# Substitutions in a nanobody against FAM136A

The target was protein FAM136A from *Nannochloropsis gaditana*.

Target sequence: MTDPQARLQAAVTTCMDKLDRAYIRKLSKNAYSCMAACHDHSSYTSQDVQQCVGACSTGLQEINALISNELQYFQNRLQRCQQSCEDEVRDTQAKAGGGKPDPSQQAKLQGIYDKCVGKCVDTHLPLVNAMEAKLAGECKKRL

Starting nanobody, numbered sequentially along the chain: QVQLQESGGGLVQAGGSLRLSCAASGNILLLLIMGWYRQAPGKEREFVAAISINGITNYADSVKGRFTISRDNAKNTVYLQMNSLKPEDTAVYYCASGKGDYWGQGTQVTVSS

Here is the predicted structure of the unmutated complex.
Amino acid sequence: MTDPQARLQAAVTTCMDKLDRAYIRKLSKNAYSCMAACHDHSSYTSQDVQQCVGACSTGLQEINALISNELQYFQNRLQRCQQSCEDEVRDTQAKAGGGKPDPSQQAKLQGIYDKCVGKCVDTHLPLVNAMEAKLAGECKKRL
Amino acid sequence: QVQLQESGGGLVQAGGSLRLSCAASGNILLLLIMGWYRQAPGKEREFVAAISINGITNYADSVKGRFTISRDNAKNTVYLQMNSLKPEDTAVYYCASGKGDYWGQGTQVTVSS
């Protein structure tokens, strides 16, 4: 049985690899070809070459920023879900009178937490597909 | 819950190099984006660098070209290679995950002139 946290991490990693293979490598290749061409102009000053080179990577920079923003948004959602799991454990502890739990109660609390985190993963796993589709669309606009 | 442990700080002369490490344990779901921030005495904590799980990096302008962030996902560890250090880089460096709700204790970097 695969650890729920590892399943979600693998899904995100696979999503990023798919985007890389389908779009980002082509965007990168186009940027490097553009940069190489900047060096073919005998009339360019050194400053002109640097300005030309900088312009070649704008689309790739925008995509990297969009990916980072989506990953941050996704991580923020997961963090909030996990905080609710911590609250559930705290509420259970309070109902049992509070204080320092013995080993049996600690194991029960850990079980409650692990089950809750598993639900967080199950809820968020389908959202990886939505993120992939959104980012694929943004990549296509810049090809 | 994520626990972040920084190491590798110390005293170094200007122009020197240091490599910081941040070992993360606990809830690995919060490791999709990891980063480094720093705080000099009397100043607010400022962004230094971040790296996504797929290796996309972002740097503050003040360190671009001198610092390199990397990560080893198998070890849940993030690194900051700091080259060409300046006295202005003197600060406590913090490893961070998420919106900064998970910070390490920090490691002191002191760059002497």
């Amino acid at each position: 049985m695969t650890d729920p946290q590892a399943r979600l991490q693998a899904a995100v990693t696979t999503c990023m690899d798919k985007l890389d293979r389908a779009y980002i490598r082509k965007l990168s290749k186009n940027a490097y070809s553009c940069m190489a061409a900047c060096h073919d102009h005998s009339s360019y000053t050194s400053q002109d070459v640097q300005q030309c080179v900088g312009a070649c990577s704008t689309g790739l920079q925008e995509i990297n920023a969009l990916i980072s923003n989506e990953l941050q948004y996704f991580q923020n959602r997961l963090q909030r879900c996990q905080q609710s799991c911590e609250d559930e454990v705290r509420d259970t502890q309070a109902k049992a009178g509070g204080g320092k739990p013995d080993p049996s109660q600690q194991a029960k609390l850990q079980g409650i937490y692990d089950k809750c985190v598993g639900k967080c993963v199950d809820t968020h796993l389908p959202l990886v597909n939505a993120m992939e589709a959104k980012l694929a669309g943004e990549c296509k606009k810049r090809l | 819950q994520v626990q972040l442990q920084e190491s590798g700080g110390g005293l170094v002369q200007a122009g020197g190099s240091l490599r910081l490490s941040c070992a993360a344990s606990g809830n690995i779901l919060l490791l999709l984006i990891m980063g480094w921030y720093r705080q000099a005495p009397g100043k607010e904590r400022e962004f230094v660098a971040a790296i996504s799980i797929n290796g996309i990096t972002n740097y503050a302008d003040s360190v671009k070209g001198r610092f390199t962030i990397s990560r080893d996902n198998a070890k849940n560890t993030v690194y900051l290679q700091m080259n060409s250090l300046k006295p202005e880089d003197t600060a406590v460096y913090y490893c961070a995950s998420g919106k900064g709700d998970y910070w390490g204790q920090g490691t002191q970097v002191t760059v002497s002139s």

All structures and binding effects described here were predicted by computation rather than measured.

## L to M at position 32, I to V at position 33

In the nanobody's CDR1 loop, L32 rested against target F74 and Q75, and I33 against target L71 and Q72. The mutant ranked lower than the starting design.

M32 added contact with target V12, while V33 lost target Q72. Both kept their backbone hydrogen bonds to target Q75. The shorter valine may have left a gap, although this pairing could not separate the two effects.

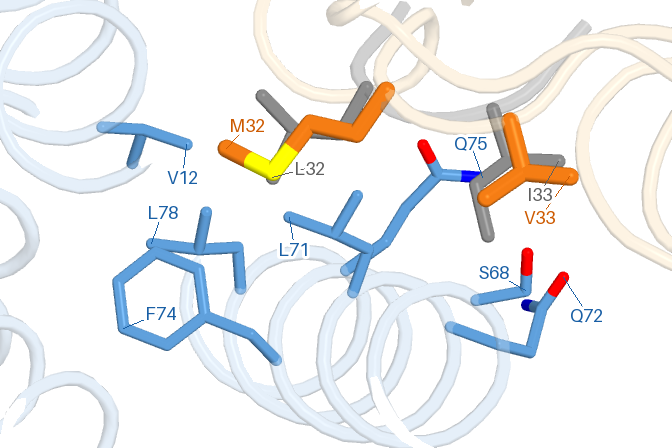
L to M at position 32 and I to V at position 33, with old side chains in gray, new ones in orange and target residues, including V12, L71 and Q75, in blue. Here and below, any dashes link polar atoms that lie close in one sampled model; the discussion ignores those that don't recur across predictions.

## I to H at position 28, L to F at position 32

Also in CDR1, I28 touched target Q9, while L32 lay against target F74 and Q75. The calculation favored this mutant, which became the parent sequence, the running best on which further substitutions were made.

F32 extended its reach to target L8, Q9, V12 and L78, whereas H28 only grazed target Q5 and Q82. Nearby, binder L29 and L30 gained contacts. Either the broader ring or a better-seated loop could have helped.

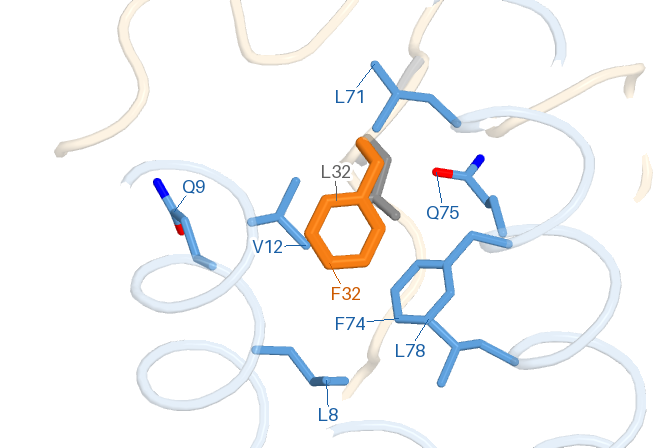
L to F at position 32, among target L8, V12, F74 and L78.

## F to W at position 32, G to Q at position 98

Binder F32 occupied a largely hydrophobic patch around target V12 and F74, and G98 in CDR3 lay just within reach of target Q72 and Q75. This mutant ranked far lower than the parent sequence.

The nanobody could not be placed reliably, so there were no contacts to interpret. Both substitutions added bulk, making crowding a possibility at either site.

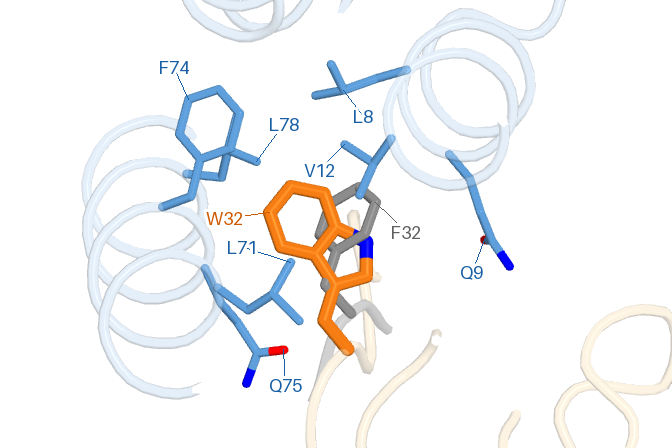
F to W at position 32, with target L8, V12, F74 and L78.

## I to Y at position 53

I53 in CDR2 contacted target Q9 and L71. Tyrosine was disfavored by the calculation, so isoleucine stayed.

Y53 instead lay against target T13 and hydrogen-bonded to it, while binder Y102 lost its hydrogen bond to target E86. The new polar contact may have been a poor trade for hydrophobic contact with target L71.

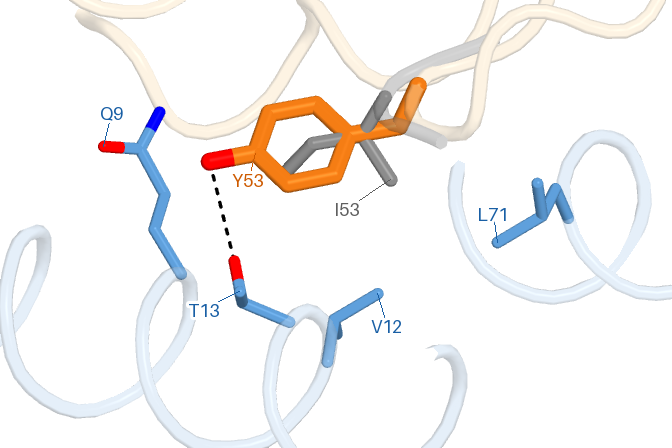
I to Y at position 53, near target Q9, T13 and L71.

## L to Y at position 31

L31 in CDR1 leaned on target Q5. With tyrosine there, the mutant ranked higher and became the parent sequence.

Y31 lay along target Q5 and Q9 and hydrogen-bonded to their backbone. Its own backbone bonded to target Q75, a link that binder L30 gave up. The ring may have helped seat this version of the loop against the target helix.

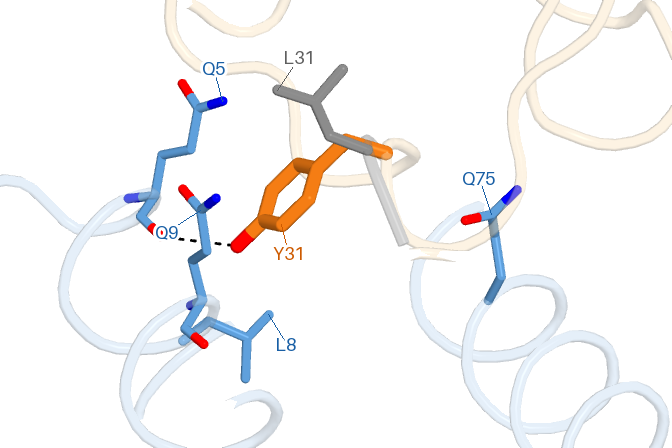
L to Y at position 31, beside target Q5, Q9 and Q75.

## H to I at position 28

Binder H28 made only glancing contact with target Q5 and Q82. Restoring the original isoleucine was strongly disfavored, and histidine was kept.

I28 touched target Q5 and bonded to it through its backbone, but the backbones of binder N27 and L29 lost their hydrogen bonds to target Y113 and Q82, respectively. Histidine therefore seemed to matter indirectly, perhaps by supporting a loop shape that positioned its neighbors.

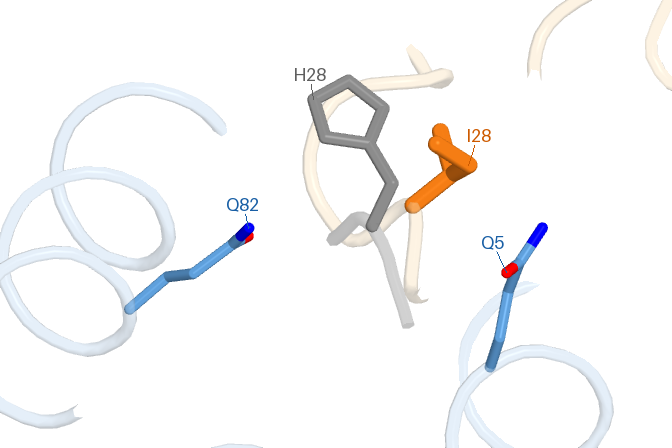
H to I at position 28, with target Q5 and Q82.

## L to Q at position 30

L30 in CDR1 nestled against target Q75, L78 and Q79. The glutamine mutant ranked lower and was set aside.

Q30 retained only the contact with target Q75, and binder Y102 came away from target E86. Although rich in glutamine, this stretch of helix probably suited a nonpolar partner, which could cover target L78 and the carbon stems of the surrounding side chains.

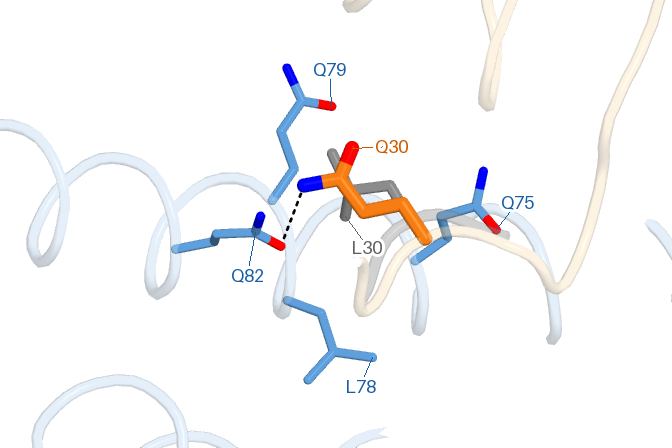
L to Q at position 30, alongside target Q75, L78 and Q79.

## Y to S at position 31

Binder Y31 spanned target Q5 and Q9, with its backbone bonded to target Q75. The calculation disfavored serine, leaving tyrosine in place.

S31 scarcely reached target Q9 and Q75, and the backbone bond to Q75 passed back to binder L30. Losing the ring's contacts plausibly explained the drop, at least in this loop, with F32 next door.

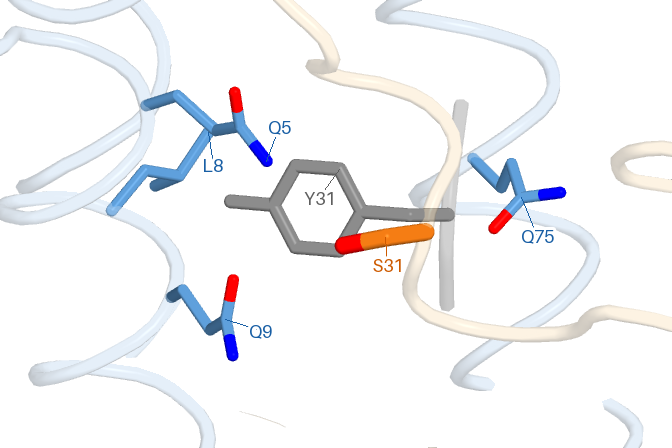
Y to S at position 31, near target Q5, Q9 and Q75.

## I to V at position 33

Binder I33 sat against target L71 and Q72 and made a backbone hydrogen bond to target Q75. Tried alone, valine ranked lower than the parent sequence.

V33 kept the bond and the contact with target L71 but again lost Q72. Valine is one carbon smaller, so isoleucine's extra reach was probably useful. The same shortfall may have contributed in the first mutant.

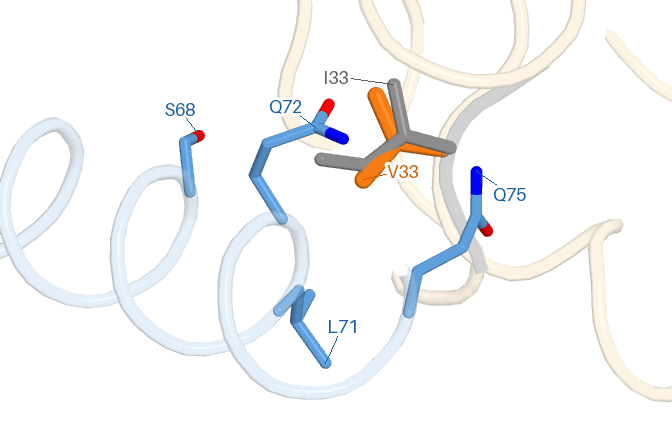
I to V at position 33, beside target L71, Q72 and Q75.

## Y to F at position 31, F to L at position 32

Binder Y31 hydrogen-bonded to the backbone of target Q5 and Q9, while F32 contacted target L8, V12, F74 and L78. The mutant ranked higher, and both substitutions entered the parent sequence.

Lacking a hydroxyl, F31 gave up those hydrogen bonds but touched target L8 as well as Q5 and Q9. L32 met target V12, F74 and Q75. Binder N27 also gained contact with target P4 and a bond to the Q5 backbone, and binder L29 reached target L8. The loop may have fitted better as a whole, but neither substitution could be credited alone.

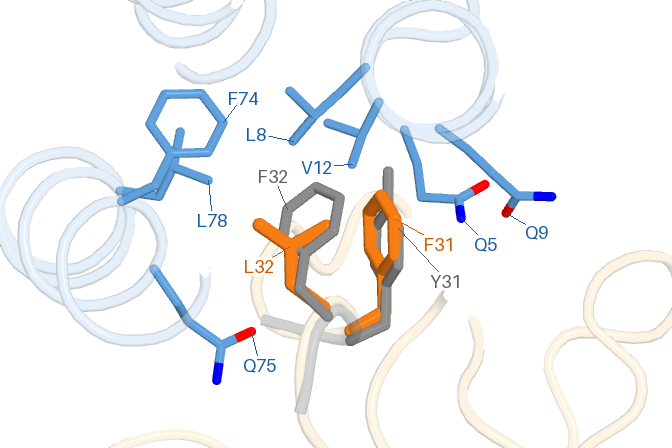
Y to F at position 31 and F to L at position 32, among target Q5, L8, V12 and F74.

## F to S at position 31

Binder F31 covered target Q5, L8 and Q9. Serine left the ranking about unchanged, and the parent sequence kept phenylalanine.

S31 hydrogen-bonded to target Q5, and binder I53 picked up target Q9, which may have offset the missing ring. Serine had been disfavored when it replaced tyrosine beside F32, so the value of a ring here appeared to depend on context.

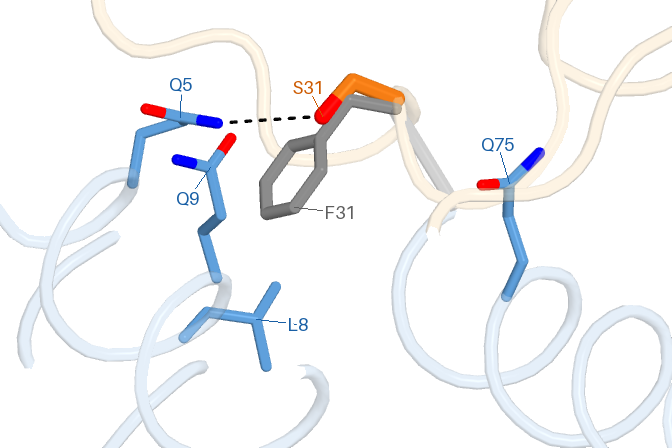
F to S at position 31, with target Q5, L8 and Q9.

## D to V at position 101

D101 in CDR3 hydrogen-bonded to target Q79 and Q83. The valine mutant ranked far lower.

V101 still touched target Q79, but its hydrocarbon side chain could not accept hydrogen bonds from glutamine amides as aspartate had. Binder N27 and H28 also lost hydrogen bonds, suggesting that removing this polar anchor disturbed CDR1 too.

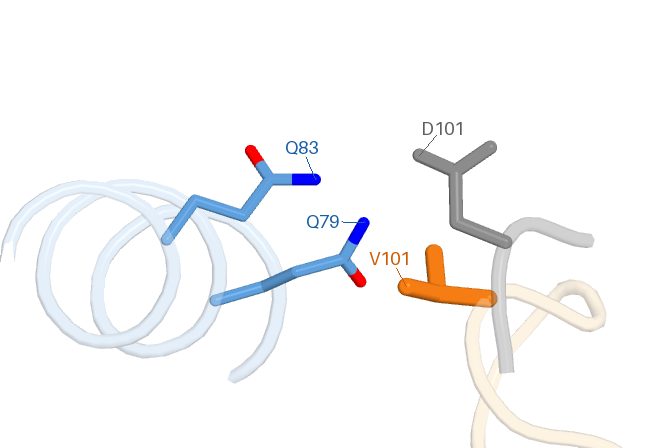
D to V at position 101, next to target Q79 and Q83.

## K to H at position 99

K99 in CDR3 bonded to target Q79 through its backbone. The calculation showed no clear preference for histidine or lysine, so lysine remained.

H99 rested against target Q72 and hydrogen-bonded to Q72 and N76, but the bond to Q79 was gone. The gains and losses may simply have balanced.

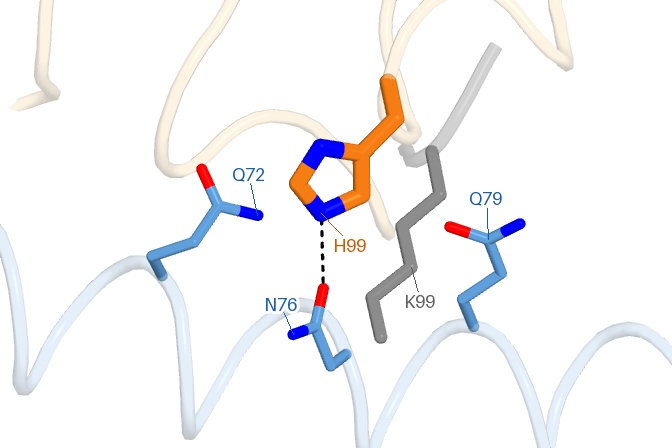
K to H at position 99, near target Q72, N76 and Q79.

## L to W at position 29, L to S at position 30

Binder L29 was tucked against target L8, V117 and V121, and L30 against target Q75, L78 and Q79. The pair of substitutions was heavily disfavored.

W29 left that hydrophobic cluster for target Q82 and Q5, S30 shifted to target L8, and binder N27 lost its links to target P4, Q5 and Y113. The loop had apparently rearranged, whether because of tryptophan's bulk, serine's small polar side chain or both.

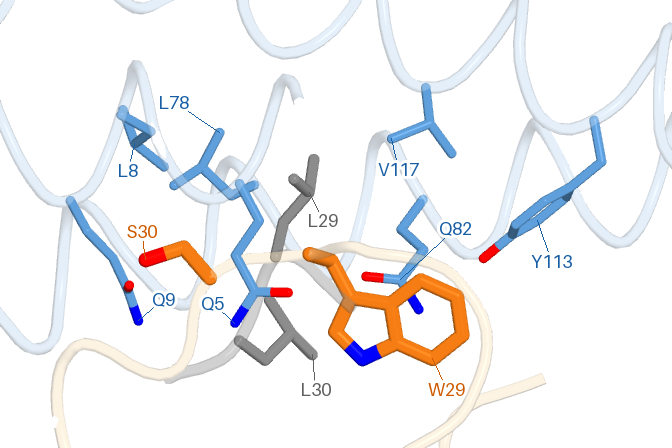
L to W at position 29 and L to S at position 30, among target L8, L78, Q82 and V117.

## G to H at position 98, Y to E at position 102

In CDR3, G98 only brushed target Q75 and Q79, while Y102 lay along target Q79, Q83 and E86 and hydrogen-bonded to E86. This mutant ranked much lower than the parent sequence.

H98 contacted target Q72, Q75 and N76, bonding to N76, but E102 kept only a faint contact with target Q79. Binder N27 lost contacts too. Glutamate may have been repelled by target E86, or histidine may have needed more room than glycine left. Neither was tested alone.

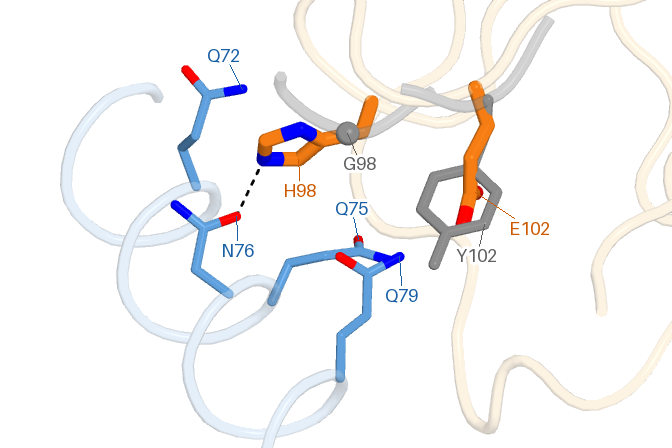
G to H at position 98 and Y to E at position 102, with the old binder laid onto the new pose beside target Q72, Q75, N76 and Q79.

## The final sequence: I to H at position 28, L to F at position 31

The best design overall was the mutant that introduced F31 and restored L32, keeping the earlier H28. It differed from the start only at positions 28 and 31, yet ranked far higher, and its interface was predicted with confidence.

Final sequence: QVQLQESGGGLVQAGGSLRLSCAASGNHLLFLIMGWYRQAPGKEREFVAAISINGITNYADSVKGRFTISRDNAKNTVYLQMNSLKPEDTAVYYCASGKGDYWGQGTQVTVSS

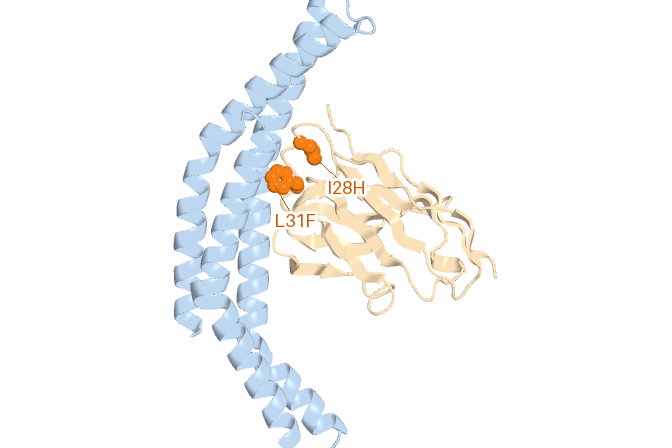
The whole final complex, with the target in pale blue, the binder in pale orange and the changed side chains, H28 and F31, as orange spheres.

Against this target, the predictions favored a binder with a hydrophobic run in CDR1. That meant leucines at positions 29 and 30 facing target L8, V117 and L78, and isoleucine at 33 spanning target L71 and Q72. Leucine or phenylalanine served at 32. An aromatic ring suited 31, although serine did about as well beside L32. Backbone hydrogen bonds tied this run to target Q75, while I53 in CDR2 added hydrophobic contact with target L71.

Around that core, the calculation preferred polar residues: histidine at 28 beside the hydrogen-bonding N27, and aspartate at 101 facing target Q79 and Q83, with binder Y102 reaching target E86. It disfavored aliphatic replacements at 28 and 101, glutamine at 30, valine at 33 and tyrosine at 53. Tryptophan at 29 or 32, larger residues at 98 and a negative charge at 102 also looked best avoided, though that evidence came only from paired substitutions.